Mutating a minibinder against the Taylorella protein TASI_0234

The target was the UPF0102 protein TASI_0234 from Taylorella, or possibly one domain of it: MTYTQTLPKLQLNSPAQRTGYQYETKARNFLESHGLEFLEQNLRCKVGEIDLLMTDGFELVFVEVRYRKQANFGNGLESISFRKLKRFRMTATYLLPSIKASYPHVKNYQMRFDVVYIDGVAGAESMDWIKNILQ

The starting design was a minibinder of 82 residues: MDILTLRKIREISAEKAEAAEKSLLASDDEEQEVNIPMKVRGTPTKFRIRARRLPGNIVRVIVDAKTSKVDVHHQLTVDLNQ

Predicted structure:
């Protein structure tokens, strides 16, 4: 287990933050069941946020977790924004030196960017896991 | 891969997962598997659909869609006690 002292922590002071944290935890459990290892949750910097930071073999995996906020047209899947993906990469790059300082064992790992979509209705839950979306 | 193709792959995966759930429930099978190669907006895509019954009256369907660039893993979990 890697000890970290410097990465910012999320305080769950609002219903929206608690809801987001719950879905992020659900995504974490799902990814762990597929062999990924957890490092951090809810990293923040001036550029943006990283929902989950994990490892998969020798890959350092930055995960964006999205969940259904609006049931527009037919239980629709949320659209993927190219602009949001660019910001996702920028945020990860900004945080990388701090992450390597906190977790020296990942110093030479390759970066990977995953997205997990969660859609849940009574009695039926789906997850979409898009691996390496920024290839 | 463009965003429209990725969106369509996710739509197809969800549709196939729902169909596979219904197929499994209409049978006595503990599990079913179907592999479907097709083109999605011109992109060769291989769909692997696996449906199975789990303890606790749960059905789980996994649809893995693979292209040359992106893999999409779709999981549907249905609680039949609901």

The site centred on a target strand running from A124 to K131. The binder's fourth strand paired with it and its flanking loop, binder D71, H73, Q75, T77 and D79 making backbone hydrogen bonds to target K131, W129, M127, E125 and G123, respectively. Alongside, the binder's first helix set I3 against target I80 and F82, and L6 against target I130 and I133. Binder R10 lay on target L77 and Y117, hydrogen-bonded to the backbone of E78 and formed a salt bridge with D128.

All structures and binding changes here were computed from predicted interfaces, not measured. Each mutant was made from, and compared with, the best design so far, called the reference. Mutations always refer to the binder.

Put simply, R10->K with L76->F made the binder stick far less tightly in the prediction. Lysine kept the salt bridge to target D128 and the contact with L77, but lost Y117 and the E78 backbone bond. Phenylalanine lay more fully against target A124, E125 and S126 than leucine had. The losses suggested that lysine could not replace arginine's broad, hydrogen-bonding guanidinium group, although the mutations were not separated.

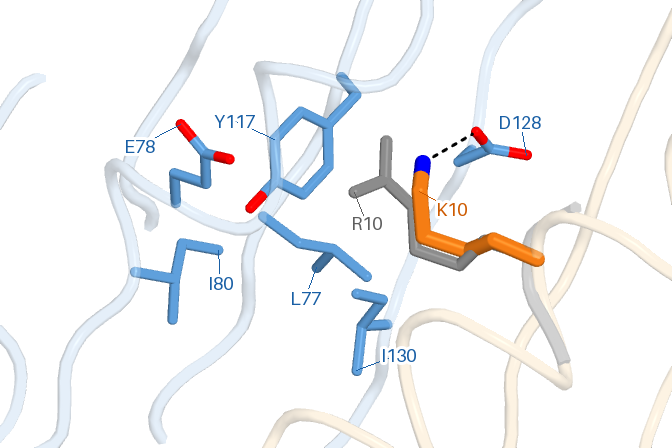
R10->K near target L77, E78, I80, Y117, D128 and I130, with the old side chain gray, the new one orange and target residues blue. These views use one predicted model apiece and draw its polar contacts as dashes; the text follows the consensus of the predictions, so the two can differ.

R10->F was likely a large setback. The mutant could not be placed on the target with confidence, so its contacts were unknown. A phenyl ring offers neither arginine's charge nor its hydrogen bonds, which plausibly accounted for the drop.

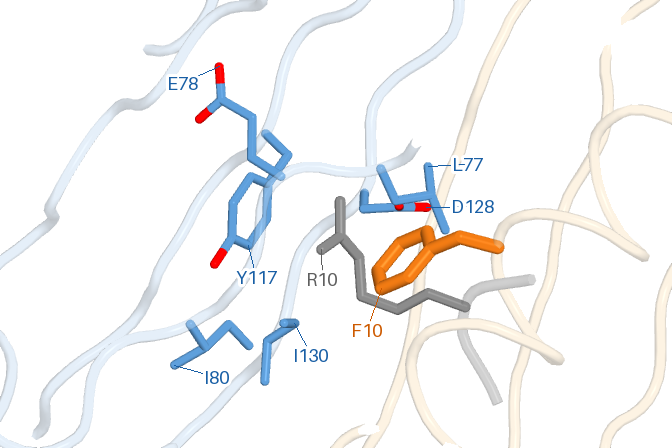
R10->F, laid onto the earlier design's pose, with target L77, E78, I80, Y117, D128 and I130.

The V78->Y mutant was expected to show weaker binding than the reference. Valine and tyrosine alike only grazed target G123 and A124 from the pairing strand, while binder L76 gained contact with target S126. These contacts did not explain the loss.

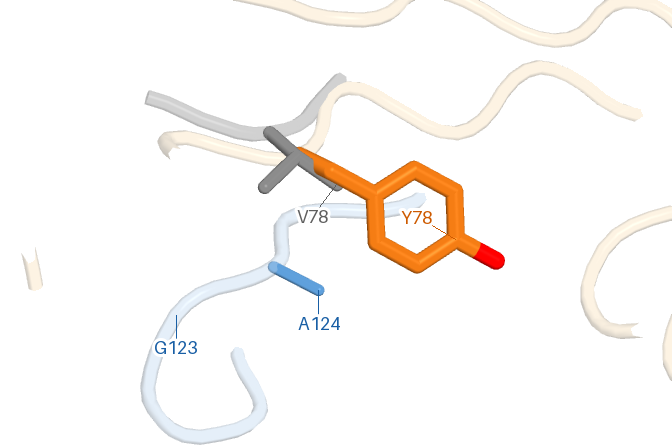
V78->Y beside target G123 and A124.

With K69->R and D79->A, computed binding came out about equal to the reference. In its loop, arginine brushed target N132 and Q135, much as lysine had brushed Q135. Alanine kept the bond to target G123, which needs only backbone atoms, though binder Q82 slipped off that glycine. The starting design remained the reference.

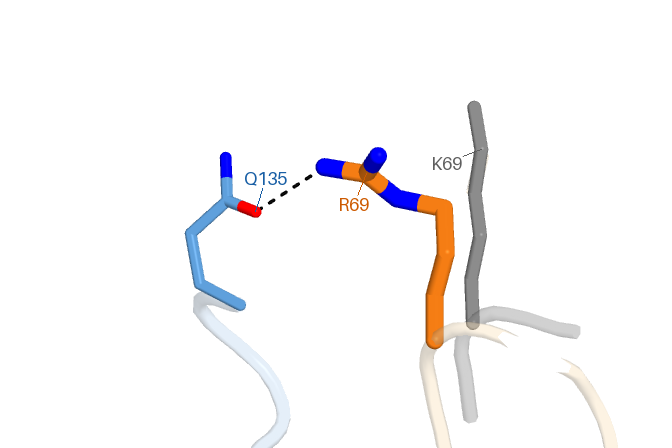
K69->R beside target Q135.

In short, I3->M was predicted to make the binder stick far more tightly. Isoleucine in the first helix had rested on target I80 and F82, whereas methionine only skimmed I80. Over on the strand, binder H73 gained contact with target H34. A flexible, unbranched side chain may have let the binder settle better, but the local contacts did not account for so large a gain. This mutant became the reference.

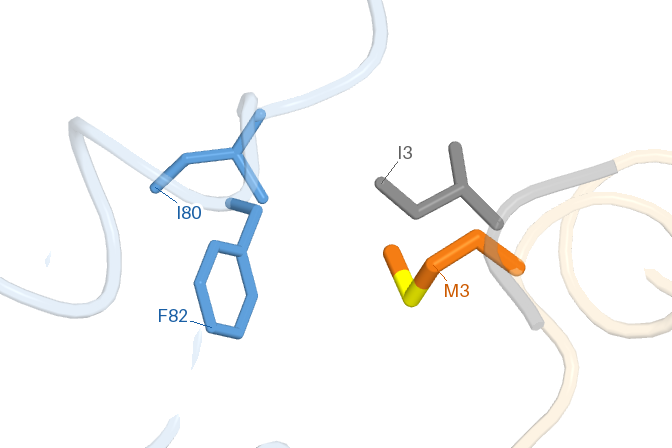
I3->M with target I80 and F82.

T5->L together with E11->R was likely an improvement. Neither residue at helix position 5 held a lasting contact with the target, and position 11 stayed at the fringe of target L77. Binder M1, however, now rested on target I133. Leucine favors a helix more than threonine does, so the benefit may have been indirect, but neither mutation could be credited alone. Both were carried into the new reference.

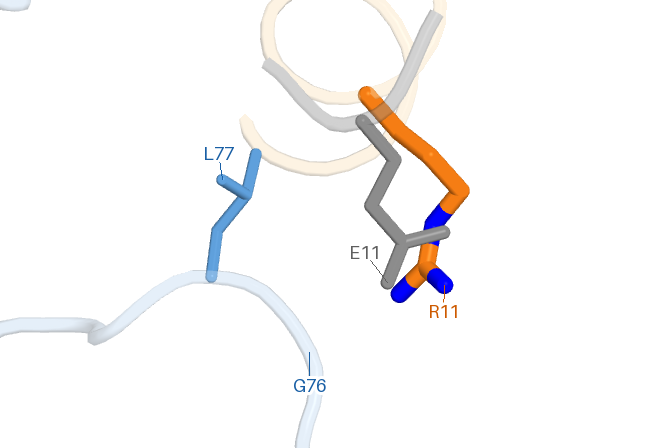
E11->R near target G76 and L77.

The mutant with L4->P and R11->E was expected to bind on par with the reference. Position 4 stayed clear of the target, and the restored glutamate leaned on target L77. Proline usually disrupts helices but may have been tolerated so near the start of this one. The result hinted that arginine was not essential at position 11. Neither mutation was kept.

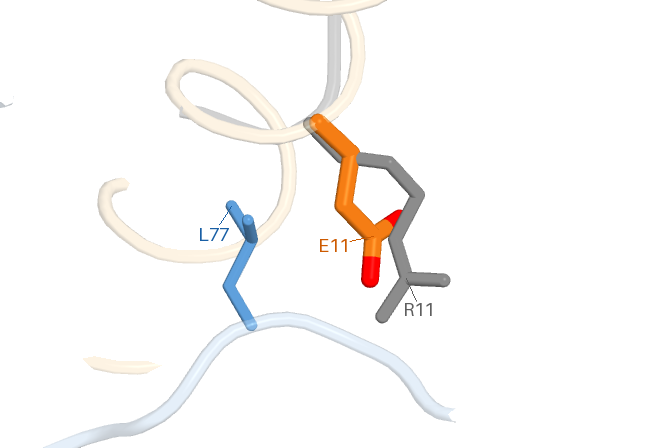
R11->E beside target L77.

With R10->E and D71->N, predicted binding came out far weaker than for the reference. There, the arginine had lain against target L77, Y117, D128 and I130 while bonding to E78 and D128. Glutamate gave all this up and put a negative charge near that of D128. Asparagine kept its backbone bond and packing with target K131 but lost the salt bridge. Given the earlier mutants, position 10 was probably the main cause.

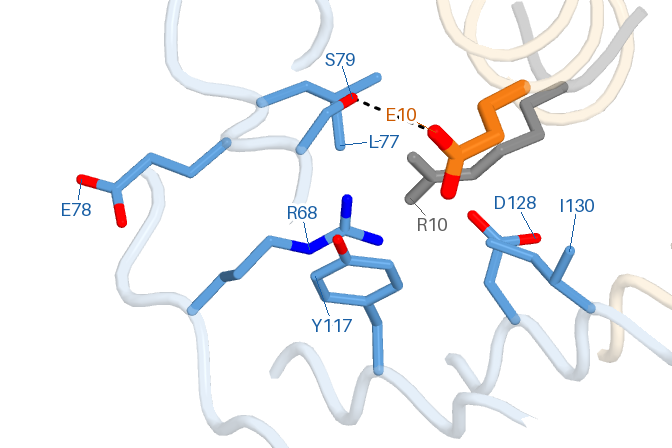
R10->E among target R68, L77, E78, S79, Y117, D128 and I130.

Put simply, Q75->E left the modelled binder sticking about as before. Glutamate, similar in shape to glutamine, preserved the packing on target F30 and the backbone bond to M127, and added a hydrogen bond to H34. Binder M3 also reached target L85. Perhaps offsetting these gains, binder H73 let go of target H34, and binder D71 lost its salt bridge. The reference stood.

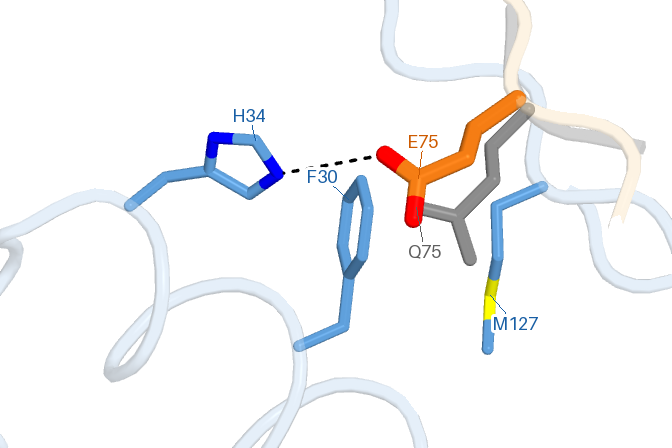
Q75->E with target F30, H34 and M127.

K69->R on its own was likely a wash. Either residue made the same hydrogen bond to target Q135, and since this was a backbone bond, exchanging one long, positive side chain for another presumably mattered little.

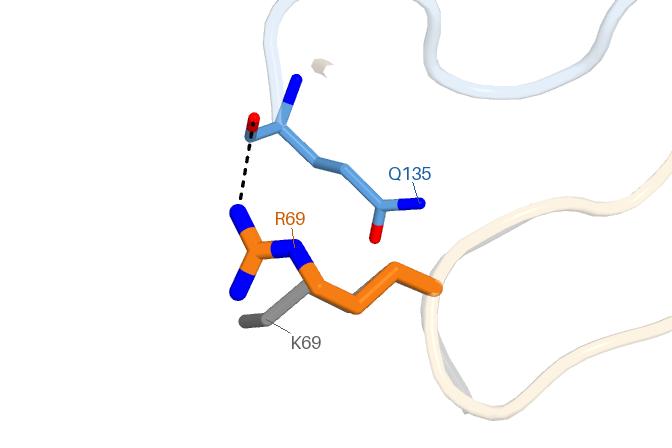
K69->R in a close view with target Q135.

The mutant combining R7->V and K69->S was expected to bind far more weakly than the reference. Serine retained the bond to target Q135. In the helix, R7 had only brushed target L77 and S79, and valine still brushed L77. Nearby, however, binder R10 lost target Y117, I130 and the E78 backbone bond, even as binder M1 and M3 found new packing. Valine, a branched residue poorly suited to helices, may have shifted R10, though its effect was not isolated.

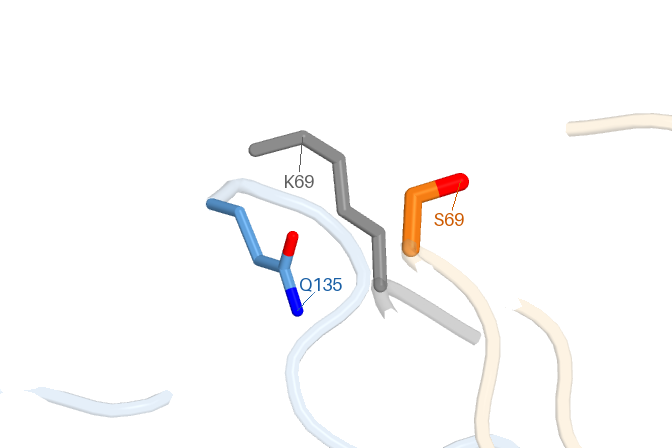
K69->S beside target Q135.

With R11->L, computed binding came out weaker than for the reference. Leucine lacked even arginine's faint contact with target L77. Binder M3 and L6 gained packing, but binder M1 left target I133, and binder R10 again lost target Y117 and the E78 bond. A long, charged side chain at position 11, of either sign, seemed to support its neighbor's placement better than leucine did.

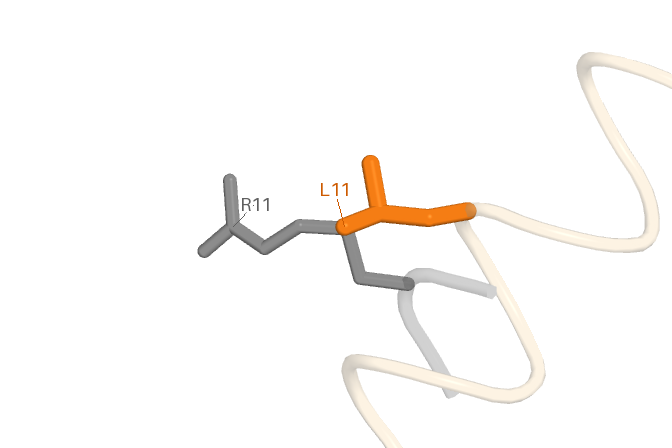
R11->L, with the old binder laid onto the new pose and no target residue near enough to draw.

In plain terms, Q75->S with Q82->T made the binder stick less tightly in the prediction. Serine maintained the backbone bond to target M127 but no longer reached F30, while threonine at the binder's end touched target G123 just as glutamine had. Uncovering the aromatic ring of F30 was the likelier cause, though the two mutations came together.

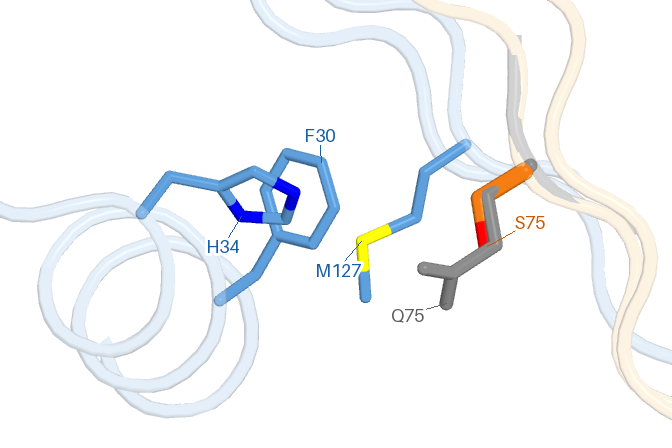
Q75->S with target F30, H34 and M127.

D71->E was likely neutral. The longer acid kept the backbone bond, packing and salt bridge with target K131, as suited a conservative exchange. Binder H73 traded target F30 and H34 for K131 at no apparent net cost, and the reference was unchanged.

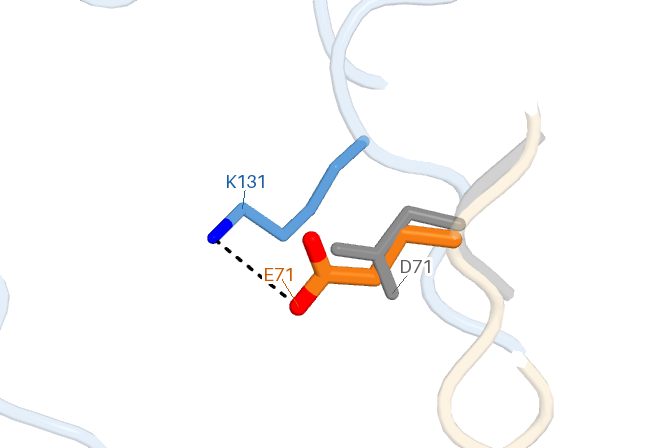
D71->E beside target K131.

The mutant carrying L6->Y and V72->Q was predicted to bind more weakly than the reference. Leucine from the helix and valine from the strand had converged on target I130. Tyrosine held on to target I133 but lost I130. Glutamine stayed against I130 and hydrogen-bonded to target D128, from which binder H74 withdrew, while the backbone bond of binder R10 moved from target E78 to L77. Larger, more polar side chains in this hydrophobic patch apparently disturbed the surrounding network.

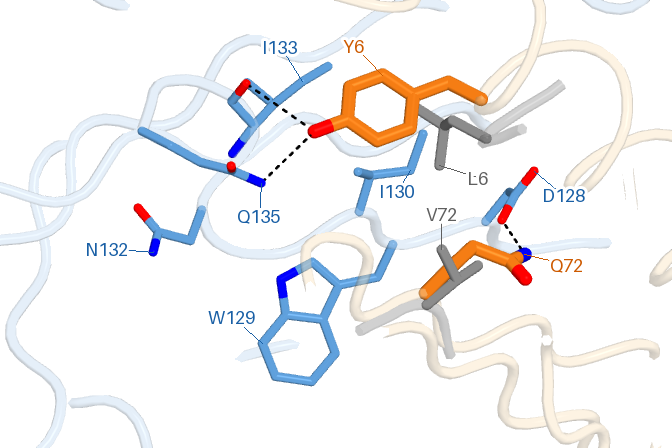
L6->Y and V72->Q with target D128, W129, I130, N132, I133 and Q135.

With K69->Q, modelled binding came out about equal to the reference. The backbone bond to target Q135 survived, although binder D71 lost its salt bridge to target K131. Neither that bridge nor a positive charge at position 69 appeared necessary.

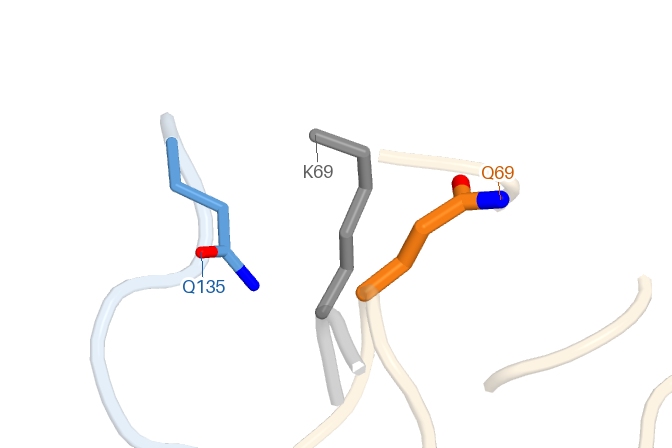
K69->Q beside target Q135.

Put simply, L76->Q left predicted binding much as it was. Leucine had skimmed target A124, E125 and S126, and glutamine settled against S126, while binder H73 parted from target H34. This fairly polar stretch of the target seemed to have little need of a hydrophobic partner. The mutation was not kept.

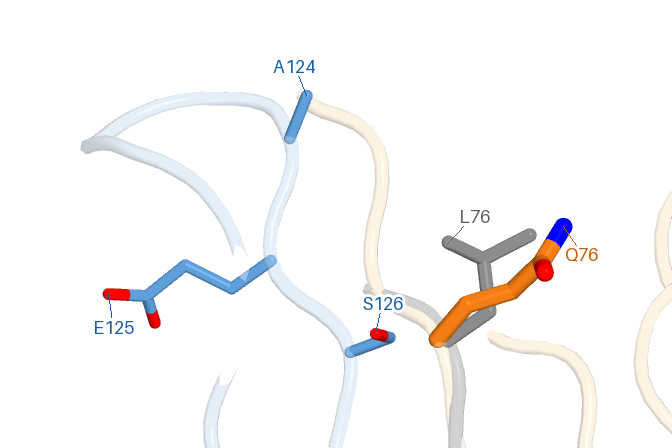
L76->Q with target A124, E125 and S126.

R10->A together with Q75->M was likely a setback. Alanine only grazed target G74, L77 and D128, forfeiting arginine's packing and polar bonds. Methionine kept target F30 and the M127 backbone bond and added packing on M127. Binder L6 and R7 closed in on target L77, and binder H73 moved from target F30 and H34 to K131. The missing arginine probably drove the loss; whether methionine softened it could not be determined.

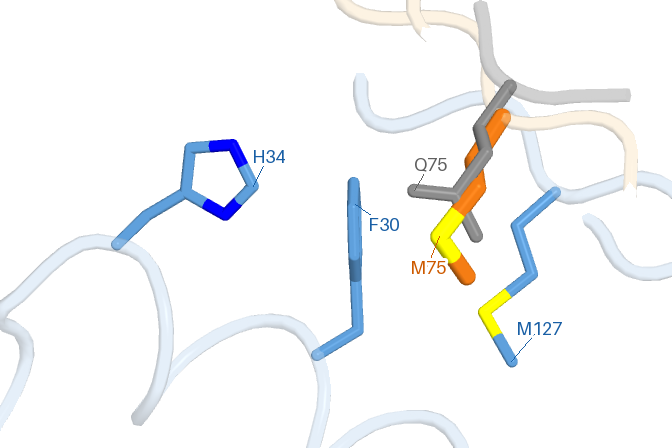
Q75->M with target F30, H34 and M127.

The best design overall carried I3->M, T5->L and E11->R. Its interface was modelled with confidence, and it was predicted to bind far better than the start: MDMLLLRKIRRISAEKAEAAEKSLLASDDEEQEVNIPMKVRGTPTKFRIRARRLPGNIVRVIVDAKTSKVDVHHQLTVDLNQ

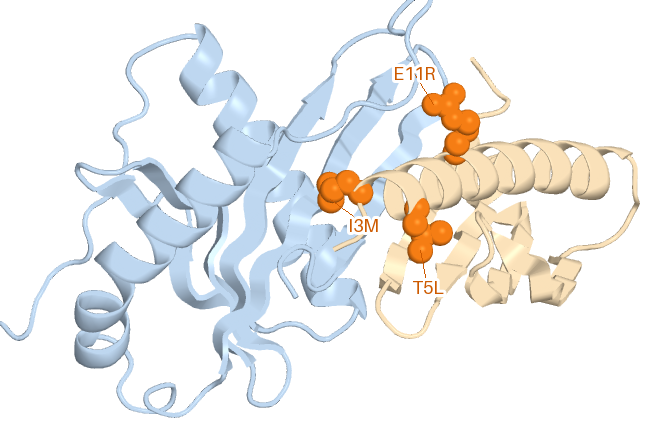
The whole final complex, with the target pale blue, the binder pale orange and the side chains that differ from the start as orange spheres.

The predictions favored a binder that paired a strand with the target through the backbone of positions 71, 73, 75, 77 and 79, and laid a helix alongside. The clearest side-chain preference was arginine at binder position 10, which combined a charge for target D128, a hydrogen bond for the E78 backbone and packing for L77 and Y117. Mutants carrying lysine, phenylalanine, glutamate or alanine there all fared worse, as did those that kept the arginine but lost its bond to E78.

With less certainty, since the evidence came from paired mutations, the predictions favored compact hydrophobic residues at binder positions 6 and 72 around target I130, leaving binder H74 free to meet target D128. Binder position 75 seemed to need the length of glutamine or glutamate to reach target F30. In the helix, methionine was strongly preferred to isoleucine at position 3, and L5 with R11 helped as a pair, despite little direct contact.

Binder position 69 tolerated arginine or glutamine, 71 either acid, and 76 glutamine. The changes to avoid were tyrosine at 78, leucine at 11, probably valine at 7, and above all anything that replaced or displaced the binder's R10.